A minibinder against an archaeal formyltransferase

A glutamate in a loop of the target, archaeal phosphoribosylglycinamide formyltransferase 1, offers a partner both its charge and its backbone. In the starting design, a 66-residue minibinder, arginines form salt bridges with it, while a binder strand passes alongside and pairs with a target strand on either edge.

Target sequence: MEALIRHQMSRPCLHQTTLVVSNLASATGLQKAEAYGITTVITEVDASIPNPSERREEHERRLLTILNQHNIEAVILSGYMRILSPHFVAPWKGRLMNIHPSLLPNYPGAHAHRDALADGATVTGCTVHFVDEGVDTGQILAQREVDVFPEDDEHSLSERVKKIEHKLYPEVIDRFAAGEIEHH

Starting binder: MLTEDEEDYLAEFEEYLERKRRAGEPPDEEVPQDYRSAMSSRMLAEYARRRGGRARIVILFDSDYF

Structure prediction before any mutation:
């Protein structure tokens, strides 16, 4: 998040972060966004709804309303671990992207660094992709390799990958805003 | 480069917005997003360029890892 905002502030860009949304009121990223003068919204999941699918869809309806009210043109996922339903994804196809800390299709899901280390990988990386209804299965927009060293643990690997993500994600968003990315 | 159909679609949207502007009225709540959801990234970029602006993005997150 912060890397993208600083990228936008430090140079002419065809895109602007006008809204930051979190599902967690306690997320420190909200305070950081506010310090940059960016509007923040908290959209907590209604835990009183017992059915998981119904709970997700209720939350997504509120989120969609907020995005429409703010005239949002693209959605950038950053550390967003919730699965999005087809009802949310459909109106945002080709305008909804995520960055994943592996060379997809390797190590999908929530434990990419742990899985790479357990597998004895010597190379990992990050992937920017459009989001579809699957988990980490959308059209790949860009990838970048990151070395894995024998002494790495999950923390050291994640920090090395994060530095590369901070460069790659803004670059892909630049291309998207310039109309240089075709959705298949 | 936009196709003829893409150009027509943008022209229709721009005409709708101009009619609302001339009338001193805000756009209907859902109509601008309905148009955007059917646009390719090339069309969104061209629309942003024609209005002299930048693409409006949201960052959505549920963790502090970024």
């Amino acid at each position: 998040m912060e890397a993208l905002i600083r990228h936008q502030m430090s140079r002419p860009c065809l895109h602007q972060t006008t809204l930051v949304v979190s599902n967690l009121a306690s997320a420190t990223g909200l305070q950081k966004a506010e310090a940059y003068g960016i509007t923040t919204v908290i959209t907590e999941v209604d835990a009183s709804i017992p059915n998981p699918s119904e709970r997700r869809e209720e939350h997504e309806r509120r989120l969609l309303t907020i995005l429409n009210q703010h005239n949002i043109e693209a959605v950038i996922l950053s550390g967003y671990m919730r699965i999005l339903s087809p009802h949310f994804v459909a109106p945002w196809k080709g305008r909804l992207m995520n960055i994943h800390p592996s060379l997809l299709p390797n190590y999908p899901g929530a434990h990419a660094h742990r899985d790479a280390l357990a597998d004895g990988a010597t190379v990992t990386g990050c992937t920017v992709h459009f989001v579809d209804e699957g988990v980490d299965t959308g059209q790949i927009l860009a990838q970048r390799e990151v070395d894995v060293f024998p002494e790495d643990d999950e923390h050291s690997l994640s920090e090395r990958v994060k530095k590369i993500e901070h460069k790659l994600y803004p670059e892909v968003i630049d291309r998207f805003a310039a109309g240089e990315i075709e959705h298949h | 480069m936009l196709t003829e159909d893409e150009e027509d679609y943008l022209a229709e949207f721009e005409e709708y917005l101009e009619r609302k502007r001339r009338a001193g009225e805000p756009p209907d709540e859902e109509v601008p997003q309905d148009y955007r959801s059917a646009m390719s990234s090339r069309m969104l970029a061209e629309y942003a360029r024609r209005r002299g602006g930048r693409a409006r993005i949201v960052i959505l997150f549920d963790s502090d890892y970024f």

All structures and changes in binding described here come from computer prediction, with no laboratory measurement. Each candidate carries replacements in the binder and is compared with the baseline, the best design up to that point.

The first candidate is R36D/S41L/I57H. Arg36 forms a salt bridge with that glutamate, target Glu73, Ser41 rests on target Phe176, and Ile57 meets target Thr17, Ala74 and Ile76. The predicted effect is negative, and no reliable binding arrangement emerges. An acid near Glu73 or a polar ring in a hydrophobic site could be responsible.

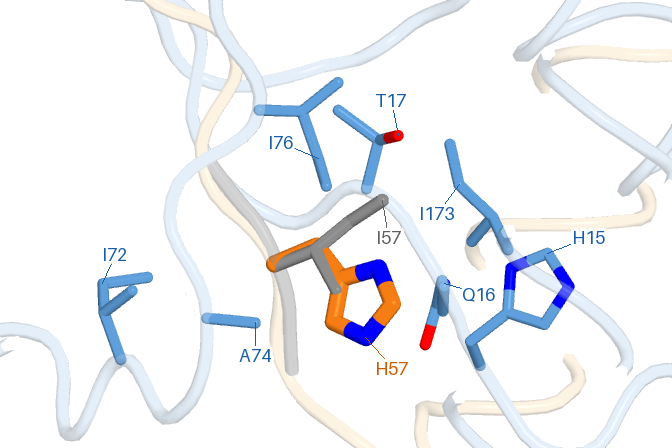
The I57H site, with the old side chain gray, the new one orange, and target residues including Thr17, Ala74 and Ile76 blue. Dashes in these pictures mark polar contacts in a single prediction; the description keeps to bonds found in a majority of the models.

P32V changes a proline in the binder's second helix that has no lasting contact with the target. The effect is predicted to be negative, and the binder's placement becomes uncertain. The contacts do not explain why.

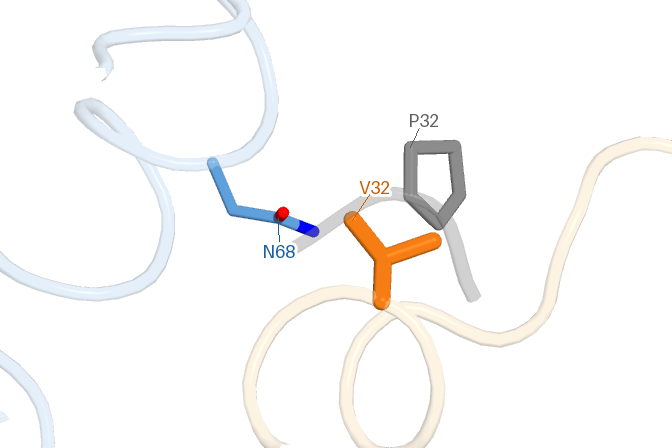
P32V, shown with target Asn68.

In E29N/A45L/R54E, the original Glu29 grazes target Gln69, Ala45 sits against target Ala178, and Arg54 lies along target Cys13 to Gln16, hydrogen bonding to the last. The predicted effect is negative, with no well-defined complex. Crowding at position 45 and loss of the arginine's contacts are both plausible causes.

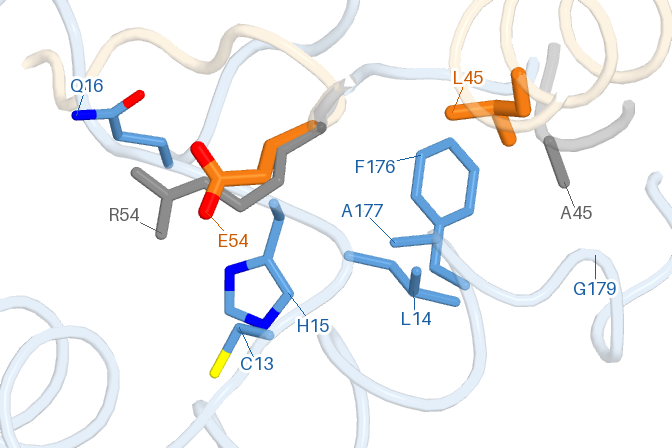
R54E and A45L, with target Cys13 to Gln16, Phe176, Ala177 and Gly179.

L44D/R51F/R56E replaces Leu44, which leans on target Arg95, Arg51, which pairs with target Glu73, and Arg56, which touches target Thr18 and Asn71 and bonds through its backbone to Glu73 and Ala74. This has a negative predicted effect and leaves the binder without a dependable position. Added negative charge near Glu73 may be unfavorable.

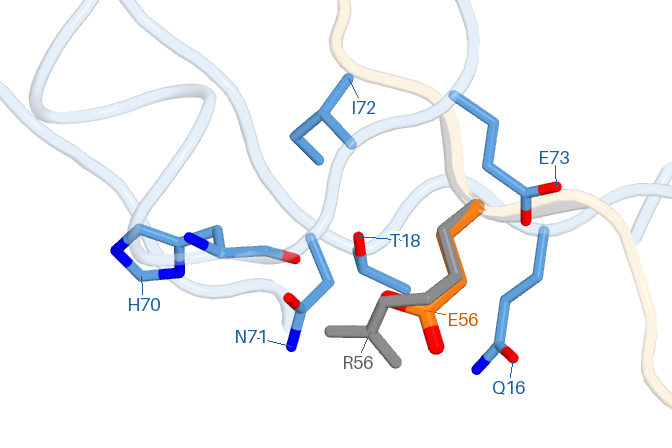
R56E among target Thr18, His70, Asn71 and Glu73.

R36S/I57K/D62N alters Arg36 at target Glu73, Ile57 at target Ala74 and Ile76, and Asp62, which contacts target Tyr80 and Met81. The predicted effect is negative. No trustworthy arrangement is found, perhaps because lysine brings a charge into nonpolar surroundings, though the replacements cannot be separated.

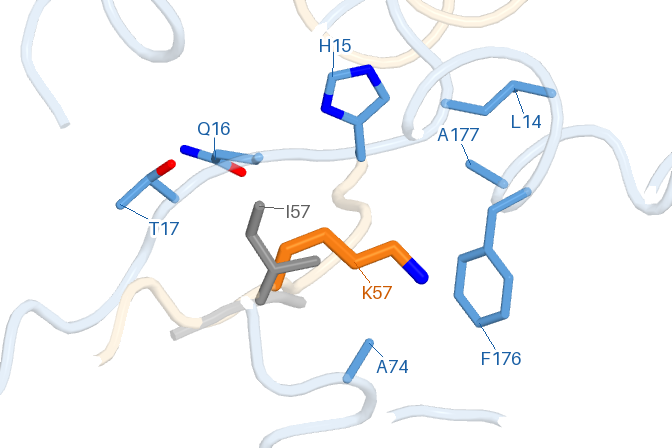
I57K with target His15, Thr17, Ala74 and Phe176.

L60Q acts on a strand leucine nestled among target Val21, Leu63, Val75, Leu77 and Tyr80. Its predicted effect is negative, and the complex is no longer clearly defined. Glutamine is similar in size, so the likely cost is burying an amide among hydrophobic side chains.

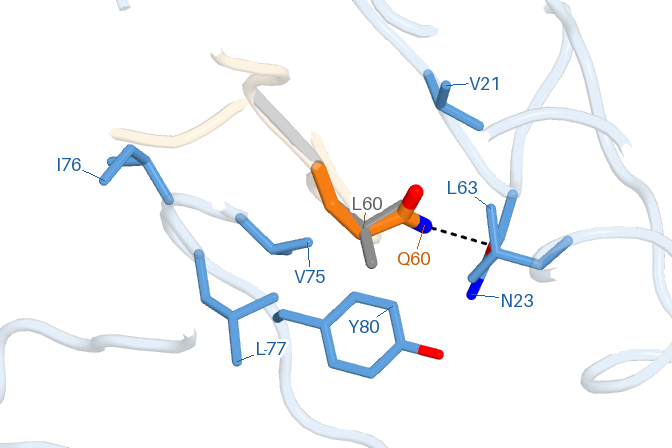
L60Q amid target Val21, Leu63, Val75, Leu77 and Tyr80.

Next comes V58A/F61P/Y65R. Val58 contacts target Leu19, Val21, Leu67, Ile72 and Val75. Phe61 spreads over a target patch including Met1, Val20 and Leu30, while Tyr65 only brushes target Gly79. The predicted effect is strongly positive, and this candidate becomes the baseline.

Ala58 keeps the backbone hydrogen bonds to target Ala74 and Ile76 but packs only against Leu19 and Ile72. Pro61 rests on target Val20, and Arg65 skims target Leu24. Binder Gln33 gains a hydrogen bond to target Asn68, and Arg36 trades its salt bridge for a hydrogen bond to target Asn71. Smaller side chains may let the strand settle more comfortably, and proline may stiffen its exit, but this candidate alone cannot assign the credit.

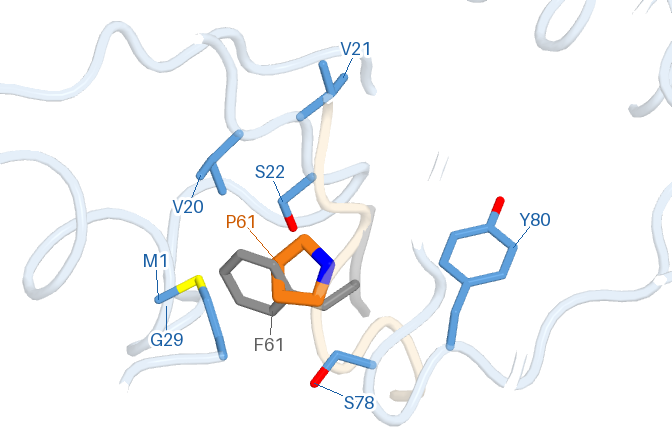
F61P with target Met1, Val20, Val21 and Ser22.

R36Y/Y47I/R54E involves Arg36, now bonded to target Asn71, Tyr47, at the fringe of target Glu73, and Arg54, along target Cys13 to Gln16. A negative effect is predicted. Tyr36 and Ile47 hardly reach the target, and Glu54 loses the Cys13 contact and the Gln16 hydrogen bond. The arginines' long polar side chains are probably missed.

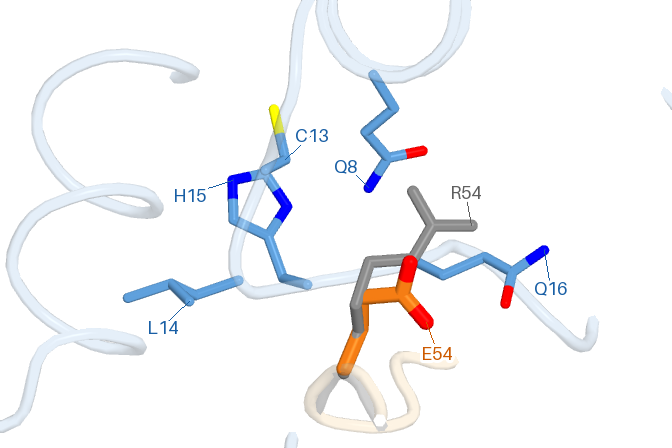
R54E beside target Cys13, Leu14, His15 and Gln16.

A55Y changes an alanine that touches target His15 and pairs its backbone with target Leu14 and Gln16. The predicted effect is strongly negative. The binder cannot be placed reliably, which suggests that an aromatic ring is too large for this end of the strand.

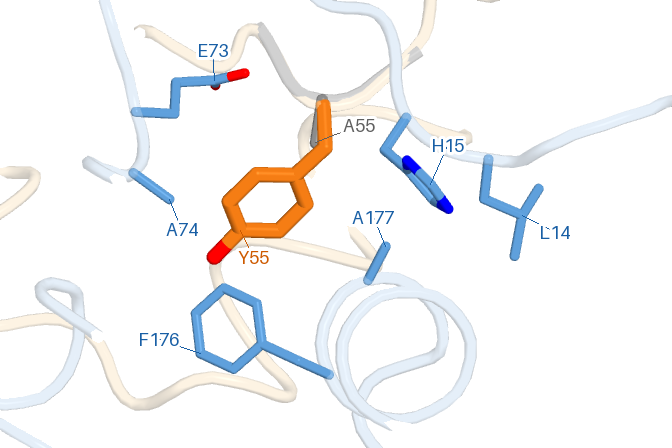
A55Y with target His15, Glu73, Phe176 and Ala177.

R36E/R51P/I57Y replaces the arginines at target Asn71 and Glu73, along with the isoleucine now against target His15 and Ile76. Here the predicted effect is negative. Tyr57 reaches further, to target Ala74, Ile173 and Phe176, but the binder shifts, Glu36 and Pro51 make no stable contact, and binder Gln33 lets go of target Asn68 and Ile72. The extra packing apparently fails to repay the lost polar interactions, and proline may also disturb its helix.

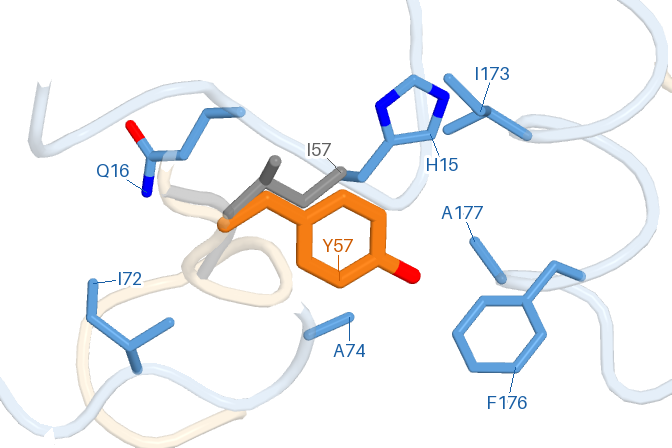
I57Y with target His15, Ala74, Ile173 and Phe176.

L44F exchanges the helix leucine that lies on target Arg95. The predicted effect is large and negative. Phe44 keeps that contact and adds target Glu73, but binder Gln33 loses its hold on target Asn68 and Ile72, and binder Arg36 comes close to the like-charged Arg95. The ring seems to disrupt the neighboring polar network.

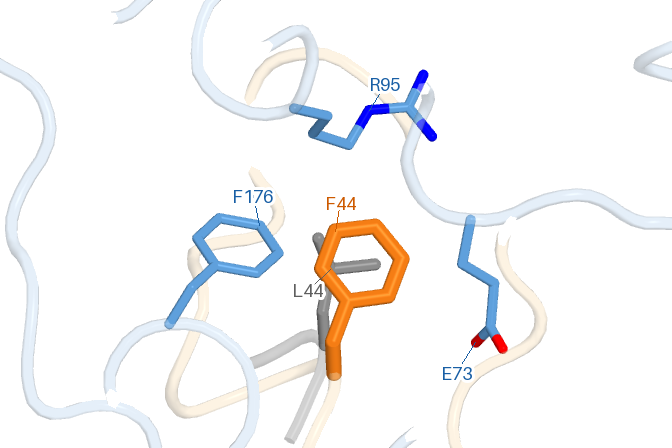
L44F near target Glu73, Arg95 and Phe176.

In S37D/A58L/P61W, the original Ser37 hydrogen bonds to the backbone of target Pro91, Ala58 touches target Leu19 and Ile72, and Pro61 meets target Val20. The effect is predicted to be strongly negative, with no credible complex. Bulk along the strand may be the cause, although aspartate also cannot donate a hydrogen bond as serine does.

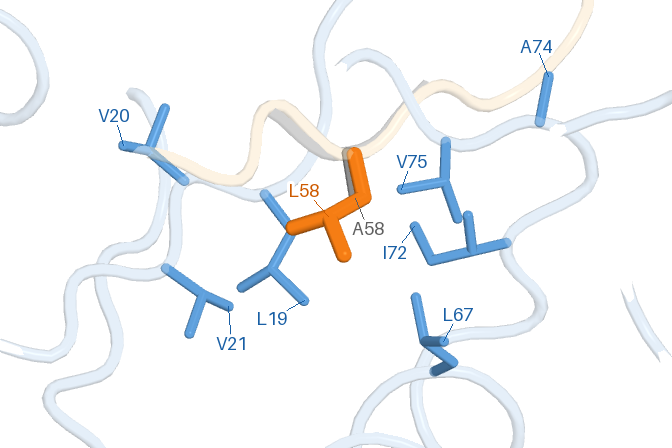
A58L among target Leu19, Val21, Leu67, Ile72 and Val75.

I57V shortens the side chain lying against target His15 and Ile76. The predicted effect is about neutral, so the baseline stays. Val57 gives up His15 but retains Ile76 and the backbone bonds to target Gln16 and Thr18, while binder Gln33 loses its hydrogen bond to target Asn68. Isoleucine's extra carbon appears dispensable.

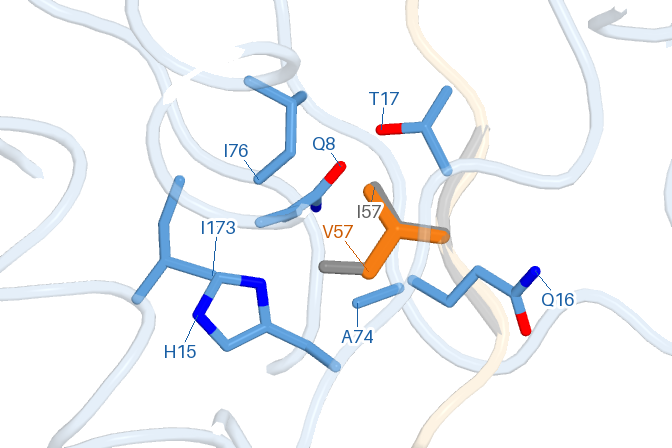
I57V with target His15, Gln16 and Ile76.

S41D/I59L/L60V changes Ser41, bonded to the backbone of target Ile181, Ile59, against target Met1, Leu4 and Thr17, and Leu60, against target Val75, Leu77 and Tyr80. A strongly negative effect is predicted, and the binding geometry is unresolved. Both strand replacements stay hydrophobic, so the cause may be their altered branching or the new charge at position 41.

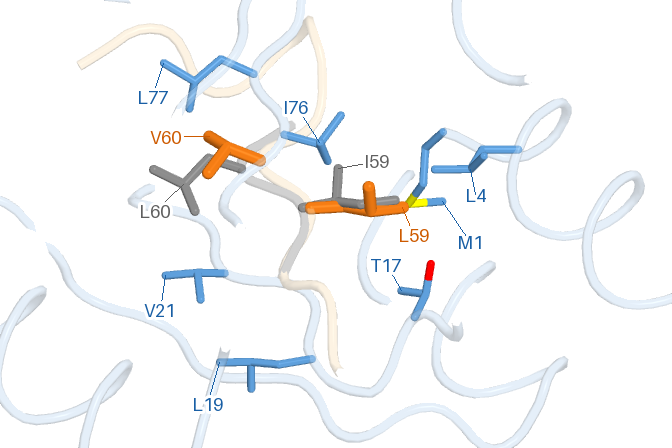
I59L and L60V with target Met1, Leu4, Thr17 and Leu77.

A45F/I59V/P61F concerns Ala45 at target Ala178, Ile59 at target Met1, Leu4 and Thr17, and Pro61 at target Val20. The predicted effect is negative by a wide margin, without a settled placement. The starting design accommodates Phe61, which casts some suspicion on the ring at position 45 or the shorter Val59, but neither is isolated.

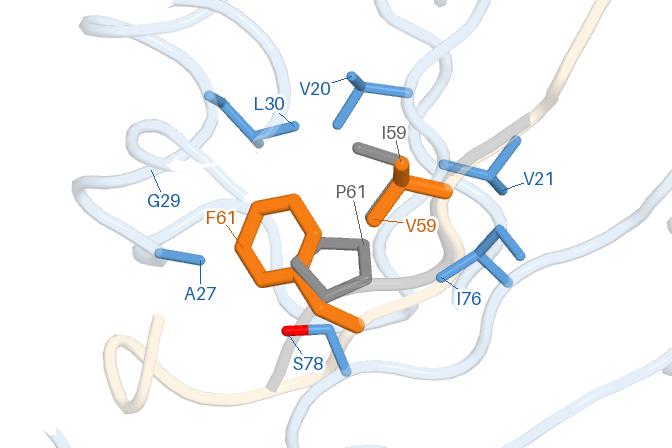
P61F and I59V with target Val20, Val21, Leu30 and Ile76.

A58V restores the starting residue where alanine touches target Leu19 and Ile72. Its predicted effect is negative. Val58 regains target Val21, Leu67 and Val75, and binder Leu60 also packs more widely, while Arg36 loses its bond to target Asn71 and Ile57 moves from target His15 to Thr17. This reversal shows that alanine itself is favored, possibly because valine wedges the strand into a poorer position despite touching more.

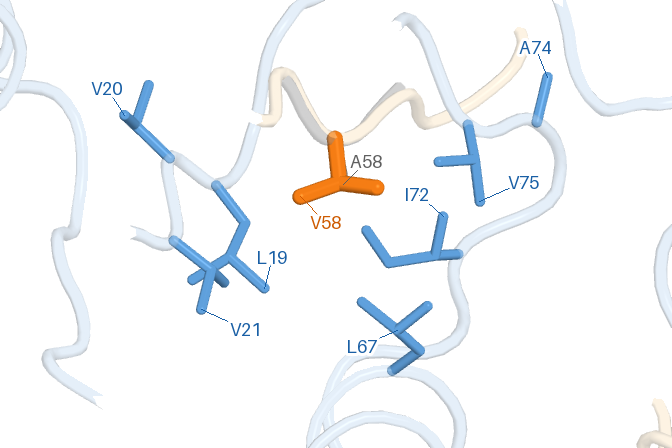
A58V among target Leu19, Val21, Leu67, Ile72 and Val75.

A55V returns to the alanine beside target His15. The predicted effect is positive, and the replacement joins the baseline. Val55 preserves the backbone pairing and reaches target Ala177, while binder Leu44 gains target Glu73 and Phe176, although binder Arg36 approaches the positive charge of target Arg95. Valine probably fills a space too small for tyrosine.

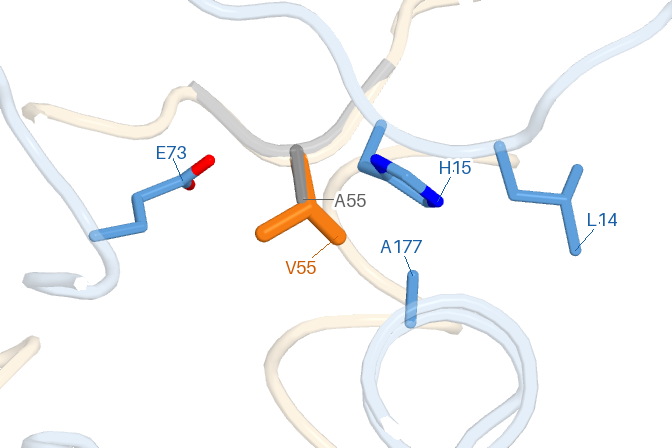
A55V with target Leu14, His15, Glu73 and Ala177.

E29P/M39F/I57V changes loop residues Glu29 and Met39, neither in steady contact with the target, and Ile57, against target His15 and Ile76. A positive effect is predicted, and all three are kept. The Pro29 backbone hydrogen bonds to target Asn68, Phe39 grazes target Arg95, Val57 holds Ile76, and binder Ile59 gains target Ile5. Since I57V alone is neutral on the earlier baseline, the gain plausibly comes from the loop replacements or from the combination.

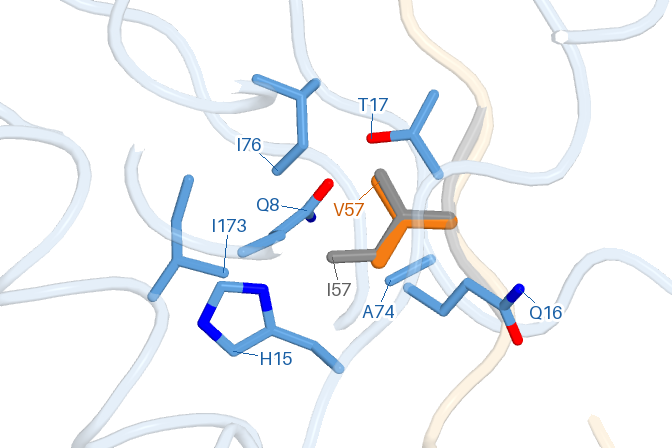
I57V with target His15, Thr17, Ala74 and Ile76.

This last candidate is the best overall. It carries E29P/M39F/A55V/I57V/V58A/F61P/Y65R, its interface is modelled with confidence, and the predicted effect relative to the start is strongly positive.

Final binder: MLTEDEEDYLAEFEEYLERKRRAGEPPDPEVPQDYRSAFSSRMLAEYARRRGGRVRVAILPDSDRF

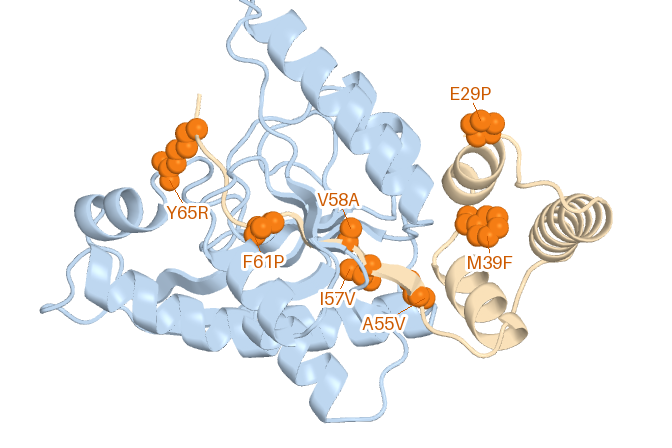
The whole final complex, with the target pale blue, the binder pale orange, and side chains that differ from the start as orange spheres.

The predictions favor a binder whose residues 55 to 60 form a strand, paired with target Leu14 to Val21 on one edge and Glu73 to Ser78 on the other. Its nonpolar side chains are best kept modest and closely fitted: valine at 55, valine or isoleucine at 57, alanine at 58, isoleucine at 59 and leucine at 60. Prolines at 29 and 61 belong to the favored design, though they, like Ile59, are supported only by combined replacements.

Around the strand, the predictions favor keeping binder arginines 36, 51 and 56 near target Asn71 and Glu73, Arg54 along target Cys13 to Gln16, Gln33 against target Asn68 and Ile72, leucine at 44, and small residues at 41 and 45. The clearest things to avoid are aromatic rings at 44 and 55, extra bulk at 58 and a polar side chain at 60. With less certainty, the same applies to polar or charged residues at 57 and acids in place of the interface arginines.